The target is the bacterial ribonuclease VapC.

Target sequence: MIAADTSLLVAGFATWHEAHEVAHGLVRERPFVPAHVALETYSVLTRLPPPHRVPAKVAGDFVRRVIEGRILVPPDDVFDEVIRLAARRQISGGAIFDAFIALTVLRNGATLSTRDRRALRTYEAVGVRYELLDLG

Starting nanobody, numbered sequentially rather than by an antibody scheme: QVQLQESGGGLVQAGGSLRLSCAASGSPVSKYQVTWYRQAPGKQREWVATMNDKGVTIYASSVEGRFTLSRDNAKNTVYLQMNSLKPEDTAVYYCNLSDRYGQYWGQGTQVTVSS

This is the structural model for those sequences.
Amino acid sequence: MIAADTSLLVAGFATWHEAHEVAHGLVRERPFVPAHVALETYSVLTRLPPPHRVPAKVAGDFVRRVIEGRILVPPDDVFDEVIRLAARRQISGGAIFDAFIALTVLRNGATLSTRDRRALRTYEAVGVRYELLDLG
Amino acid sequence: QVQLQESGGGLVQAGGSLRLSCAASGSPVSKYQVTWYRQAPGKQREWVATMNDKGVTIYASSVEGRFTLSRDNAKNTVYLQMNSLKPEDTAVYYCNLSDRYGQYWGQGTQVTVSS
């Protein structure tokens, strides 16, 4: 059971991305999408600078397609758990959102596929099983 | 294929201890994320604790400090040490192994904590 983070979905959409071919191949295999990643992917695509900025309808259509039947829902108690875990393992700033993604994936028994090397420290601190997708 | 056998459940008085075992066959247990779940009658299945393939553990807040998850690779077995047991810990406990390909479940072991 494979889940994707935002770094993977963005690369799988963006044909100009250096990792597009490898990421697109994984996206075609229909990975699960943590709920936060769905919104974050839309946000990233619609905020790219020209000429790469994605129109809202195009970003929305893509996100709706990839999440159909594939959303990983965070458990009801996840906010208390992520904050408690973050405090104990010294996860701070924006990394709290990476911890939230990781905990959502972990609690669903999935493995997280990612290209975001900056998030790996947080993924390791949470203890989610992850795979770093290299350039082929 | 991986097969799991839970054991170590039983009846215990509040404040007591039990150690649950999850013996795996068909693959090394160290390759998997290990999760314990529990389910009381009429309730949804509840997450208890997880250990990843590198031995990093996390616990539900309701059990943290009382339960300890460990692994013995030589016996290919995962343990859940349950101390200071409470009546609300009464449930069927399930062992789960997961990787990128799928998940494997045991049959469950009953834990009953009397007041």
């Amino acid at each position: 059971m494979i889940a994707a983070d935002t770094s993977l979905l963005v690369a799988g959409f963006a044909t100009w991305h250096e990792a597009h071919e490898v990421a697109h191949g994984l996206v075609r295999e229909r990975p699960f999408v943590p709920a936060h990643v769905a919104l974050e992917t839309y946000s990233v695509l619609t905020r790219l600078p020209p000429p790469h900025r994605v129109p809202a309808k195009v970003a929305g259509d893509f996100v709706r397609r990839v999440i159909e039947g594939r959303i990983l829902v965070p458990p009801d108690d996840v906010f208390d758990e992520v904050i408690r875990l973050a405090a104990r393992r010294q996860i701070s700033g924006g990394a709290i959102f990476d911890a939230f993604i990781a905990l959502t994936v972990l609690r669903n028994g999935a493995t997280l596929s990612t290209r975001d090397r900056r998030a790996l420290r947080t993924y390791e601190a949470v203890g989610v099983r992850y795979e770093l997708l290299d350039l082929g | 294929q991986v097969q799991l056998q839970e054991s170590g459940g039983g009846l215990v008085q509040a404040g007591g201890s039990l150690r649950l075992s999850c013996a795996a066959s068909g693959s090394p247990v160290s390759k998997y994320q290990v999760t314990w779940y529990r389910q009381a009658p009429g309730k949804q299945r509840e997450w208890v604790a997880t250990m990843n393939d590198k031995g990093v553990t996390i616990y539900a807040s309701s059990v943290e400090g009382r339960f300890t998850l460990s692994r013995d690779n030589a016996k290919n077995t995962v343990y859940l040490q349950m101390n200071s047991l409470k009546p609300e810990d009464t449930a069927v406990y399930y062992c789960n192994l997961s990787d990128r390909y799928g998940q494997y479940w045991g049959q469950g072991t009953q834990v009953t904590v009397s007041s």

Every structure and binding effect described here is computed, not measured.

## Mutant 1: G102S

Problem: Binder Gly102, in CDR3, grazes target Met1. What does G102S do?

Solution: Predicted affinity decreases, and the starting design remains the running best. The model cannot place the mutant reliably. The loop may need glycine's flexibility.

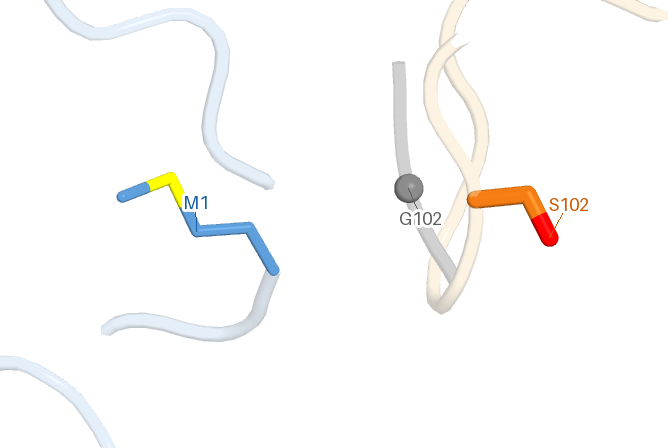
G102S beside target Met1, with the old side chain gray, the new one orange and target residues blue. Dashes in these pictures mark polar contacts in a single prediction; the text counts only contacts that most of the models share.

## Mutant 2: D99N, R100W, G102P

Problem: In CDR3, Arg100 pairs backbones with target Met1, lies against Ile2 and forms a salt bridge with Glu131. Binder Asp99 brushes target Met1, Thr111 and Arg129, and binder Gly102 grazes Met1. How do D99N, R100W and G102P fare together?

Solution: The mutant scores far below the running best. No dependable complex emerges, and this result alone cannot single out a mutation.

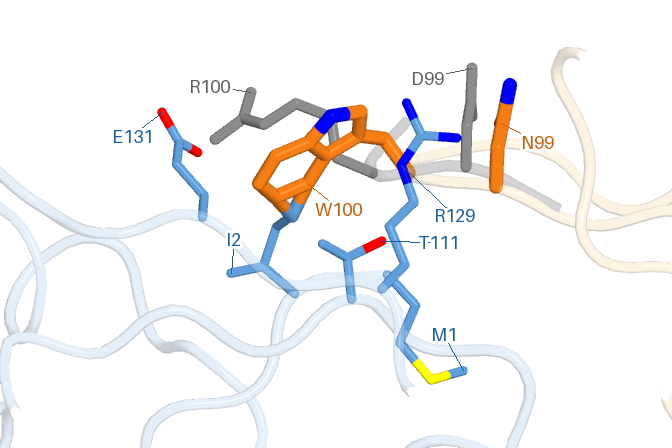
R100W and D99N with target Met1, Ile2, Thr111, Arg129 and Glu131.

## Mutant 3: R100H

Problem: Binder Arg100 offers a positive charge to target Glu131. What follows from R100H?

Solution: Predicted binding is much weaker, and the placement is uncertain. Histidine is shorter and mostly neutral, so it probably gives up the salt bridge.

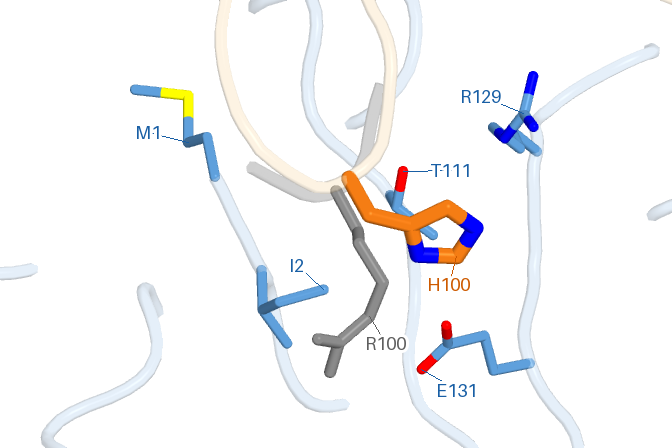
R100H with target Met1, Ile2, Thr111, Arg129 and Glu131.

## Mutant 4: Q103N

Problem: Gln103, in CDR3, lightly contacts target Met1, Asn108 and Gly109. What happens when Q103N shortens it?

Solution: The mutant scores below the running best. Asn103 keeps only a faint contact with target Gly109, suggesting that the amide needs glutamine's reach.

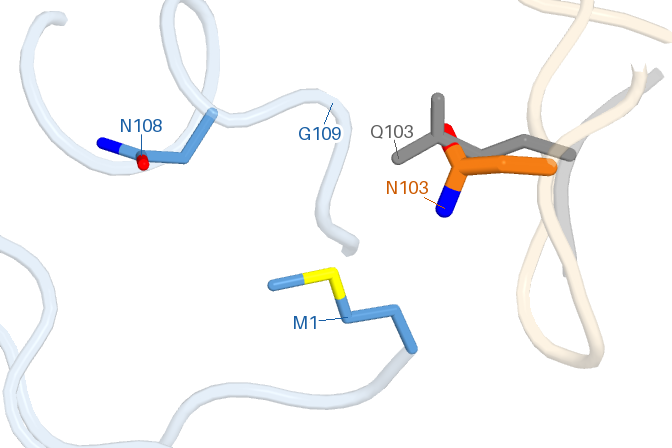
Q103N with target Met1, Asn108 and Gly109.

## Mutant 5: T50M, S98D, Y101Q

Problem: Thr50, in CDR2, rests on target Leu106. In CDR3, Ser98 hydrogen-bonds to the backbone of target Gly109, and Tyr101 skims target Met1. What do T50M, S98D and Y101Q do together?

Solution: By the model, this mutant is far less likely to bind. It has no reliable pose, so contacts cannot show which mutation is responsible.

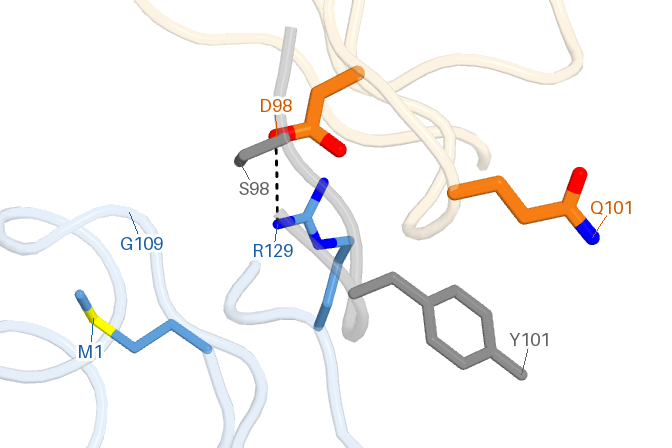
S98D and Y101Q with target Met1, Gly109 and Arg129.

## Mutant 6: R100W

Problem: Binder Arg100 lies against target Ile2 and Glu131. How does R100W fare alone?

Solution: Predicted affinity decreases sharply, with no settled pose. Tryptophan offers a broad packing surface but no charge, which again points to the salt bridge.

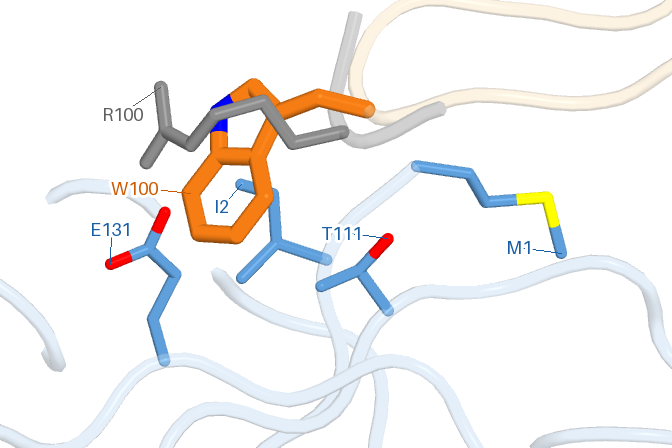
R100W with target Met1, Ile2, Thr111 and Glu131.

## Mutant 7: V56K

Problem: Val56, in CDR2, sits against target Gly127. What is the effect of V56K?

Solution: Predicted binding is stronger, and V56K enters the running best. Lys56 still touches target Gly127 and hydrogen-bonds to the backbones of Glu124 and Ala125, which may outweigh repulsion from target Arg89. In the framework, Tyr37 gains a hydrogen bond to the backbone of target Arg107, and Ser61 bonds to target Glu81 as binder Trp47 leaves it.

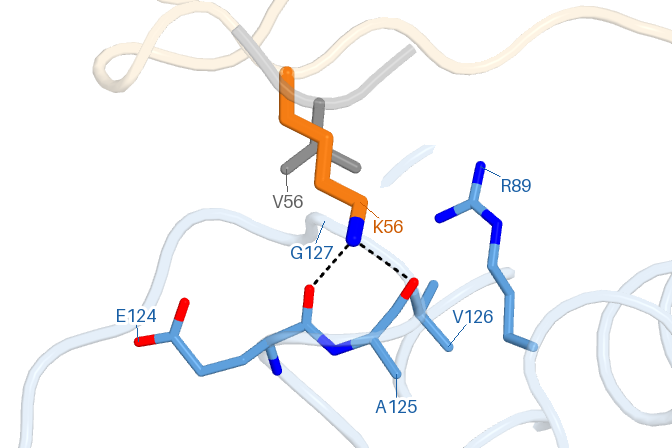
V56K with target Arg89, Glu124, Ala125, Val126 and Gly127.

## Mutant 8: D53R

Problem: Asp53, in CDR2, leans on target Arg129 and forms a salt bridge with it. What does D53R do?

Solution: The mutant scores far below the running best and cannot be placed with confidence. The likely cause is that attraction becomes repulsion between arginines.

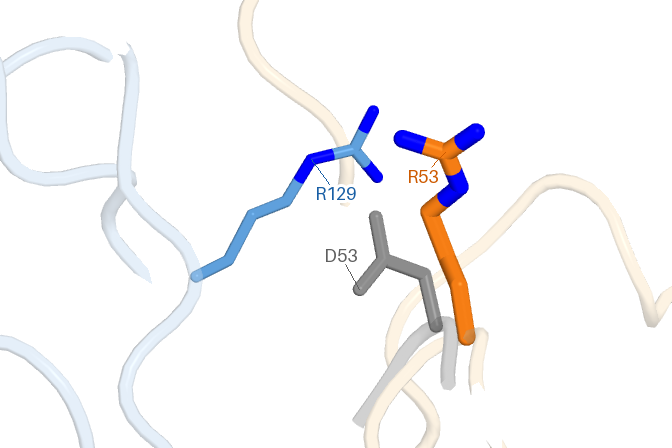
D53R laid onto the earlier design's pose, beside target Arg129.

## Mutant 9: S98D

Problem: Binder Ser98 hydrogen-bonds to the backbone of target Gly109. How does S98D fare alone?

Solution: Predicted binding is much weaker. Yet Asp98 touches target Gly109 and Ala110 and hydrogen-bonds with Met1, Thr111 and Arg129, while binder Ser61 loses target Glu81. The contacts do not readily explain so large a drop. Burying a negative charge may cost more than the new bonds repay.

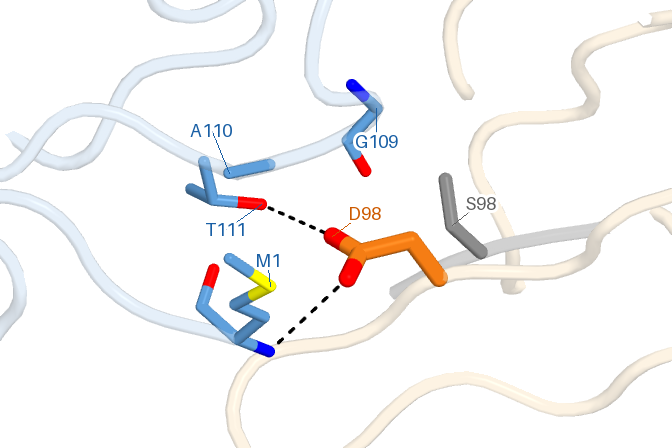
S98D with target Met1, Gly109, Ala110 and Thr111.

## Mutant 10: Q103H

Problem: In the running best, Gln103 rests on target Met1 and hydrogen-bonds to the backbones of Asn108 and Gly109. What follows from Q103H?

Solution: Predicted affinity decreases greatly, and no trustworthy pose remains. A rigid ring probably cannot reproduce the bonds of a long, flexible amide.

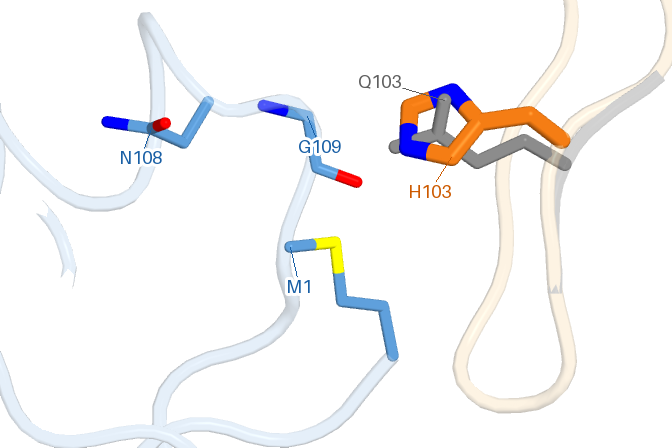
Q103H with target Met1, Asn108 and Gly109.

## Mutant 11: S98N

Problem: Binder Ser98 still bonds to the backbone of target Gly109. What does S98N do?

Solution: The mutant is more likely to bind, by the model, so S98N joins V56K in the running best. Asn98 sits against Gly109 without the hydrogen bond, which leaves the gain unexplained. Since asparagine is close to aspartate in size, the trouble with S98D was probably charge.

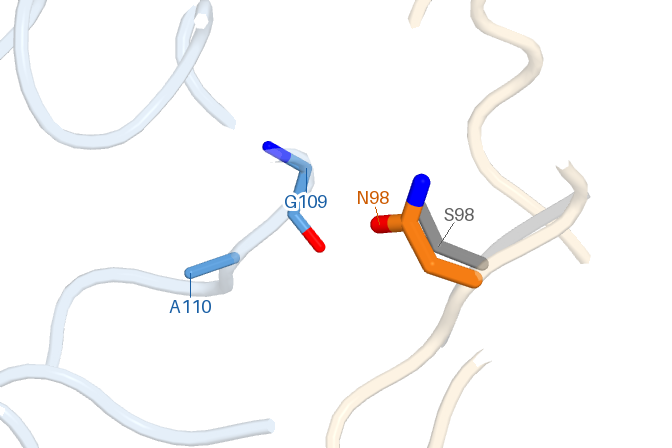
S98N with target Gly109 and Ala110.

## Mutant 12: I58T

Problem: Ile58, in CDR2, makes a nonpolar contact with target Leu106. What is the effect of I58T?

Solution: It scores below the running best and is not kept. Thr58 exchanges that packing for a hydrogen bond to the backbone of target Val126. Binder Gln33 and Asn52 gain contacts, but binder Lys54 loses its salt bridge to target Glu124. The losses may outweigh the gains in this background.

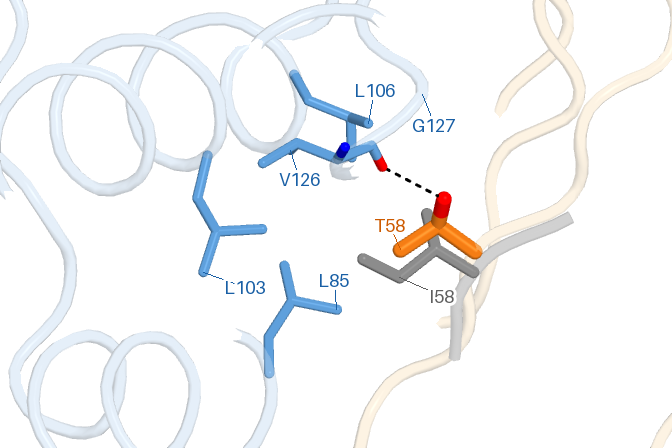
I58T with target Leu85, Leu103, Leu106, Val126 and Gly127.

## Mutant 13: D53A, Y59D, Y101D

Problem: Binder Asp53 pairs with target Arg129, while Tyr59 in CDR2 and Tyr101 in CDR3 brush target Glu81 and Met1, respectively. How do D53A, Y59D and Y101D fare together?

Solution: Predicted binding is far weaker, with no reliable complex. Alanine cannot keep the salt bridge, and Asp59 might repel target Glu81, but neither effect is isolated.

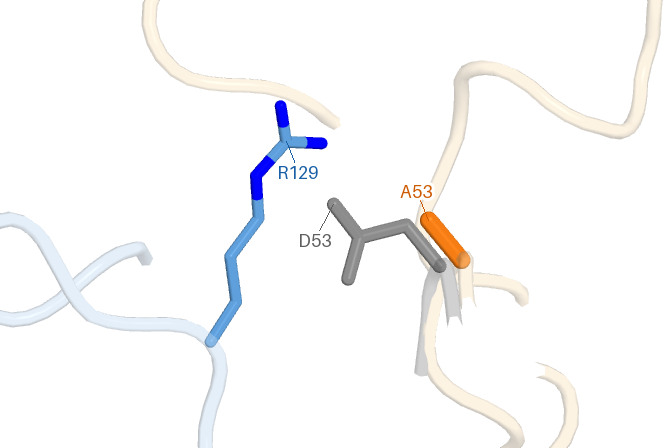
D53A laid onto the earlier design's pose, beside target Arg129.

## Mutant 14: V29I, K56V, I58T

Problem: Val29, in CDR1, makes no lasting target contact. Binder Lys56 touches target Gly127 and bonds to the Glu124 backbone near Arg89, and binder Ile58 rests on target Leu106. What do V29I, K56V and I58T do together?

Solution: Predicted affinity increases, and this mutant, which retains S98N, becomes the running best. Thr58 now both bonds to the backbone of target Val126 and nestles against Leu85 and Leu106. Binder Val56 keeps the Gly127 contact, and Ile29 still has no steady partner.

Binder Gln33, Asn52 and Thr57 gain contacts with target Ala110, Gly127 and Arg89, respectively, while the Lys54 salt bridge is lost. Removing the positive charge near Arg89 may let CDR2 settle in a way that suits threonine, but no single mutation can take the credit.

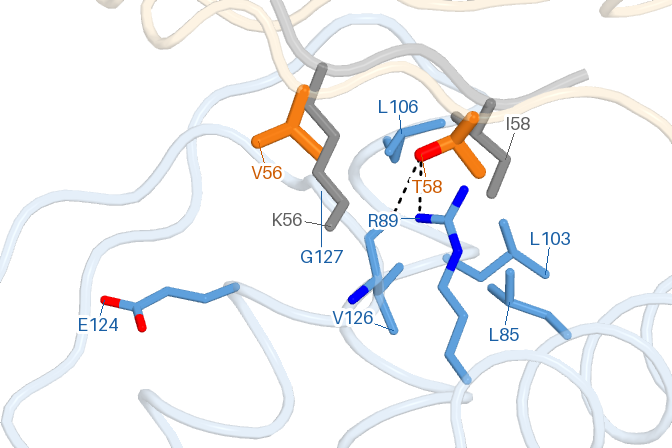
I58T and K56V with target Leu85, Arg89, Leu106, Glu124, Val126 and Gly127.

## Mutant 15: R100H

Problem: In the new running best, Arg100 still contacts target Met1, Ile2 and Glu131. What does R100H do here?

Solution: The mutant scores far below the running best. His100 keeps the backbone pairing and the packing, and binder Asn98 gains a bond to the backbone of target Gly109. However, the salt bridge to Glu131 becomes an ordinary hydrogen bond, suggesting that charge matters here.

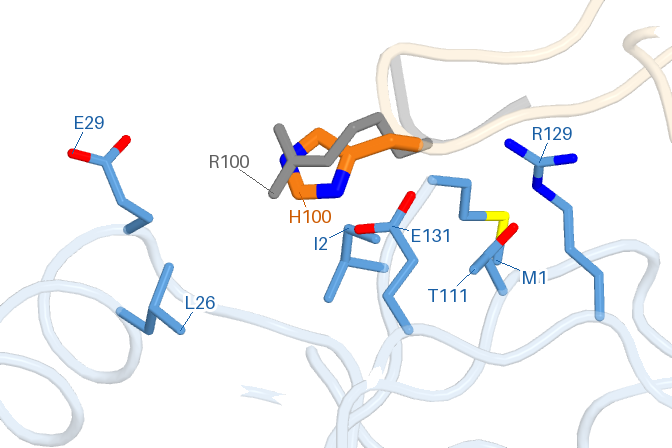
R100H with target Met1, Ile2, Leu26, Glu29, Thr111, Arg129 and Glu131.

## What the predictions favor

The overall best is mutant 14, which differs from the start by V29I, I58T and S98N. Its predicted binding is far stronger than the starting design's, and its interface is modelled with confidence.

Final sequence: QVQLQESGGGLVQAGGSLRLSCAASGSPISKYQVTWYRQAPGKQREWVATMNDKGVTTYASSVEGRFTLSRDNAKNTVYLQMNSLKPEDTAVYYCNLNDRYGQYWGQGTQVTVSS

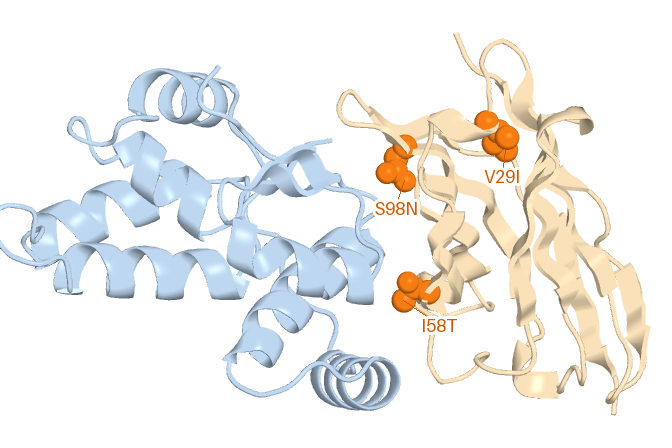
The final complex, with the target pale blue, the binder pale orange and side chains that differ from the start as orange spheres.

The predictions favor complementary charges: binder Arg100 against target Glu131, and binder Asp53 against target Arg129. Near target Gly109 they favor neutral amides, with asparagine at binder position 98 and the longer glutamine at 103.

In CDR2, Thr50 and Thr58 cover the target's nonpolar patch around Leu106, while binder Asn52 and Val56 meet target Gly127. These preferences depend on context: lysine at 56 scores above valine in the starting background, and threonine at 58 is favored only alongside V29I and K56V.

The predictions disfavor histidine or tryptophan at binder position 100, arginine at 53, aspartate at 98, serine in place of Gly102, and asparagine or histidine at 103. Added contacts alone do not ensure stronger predicted binding.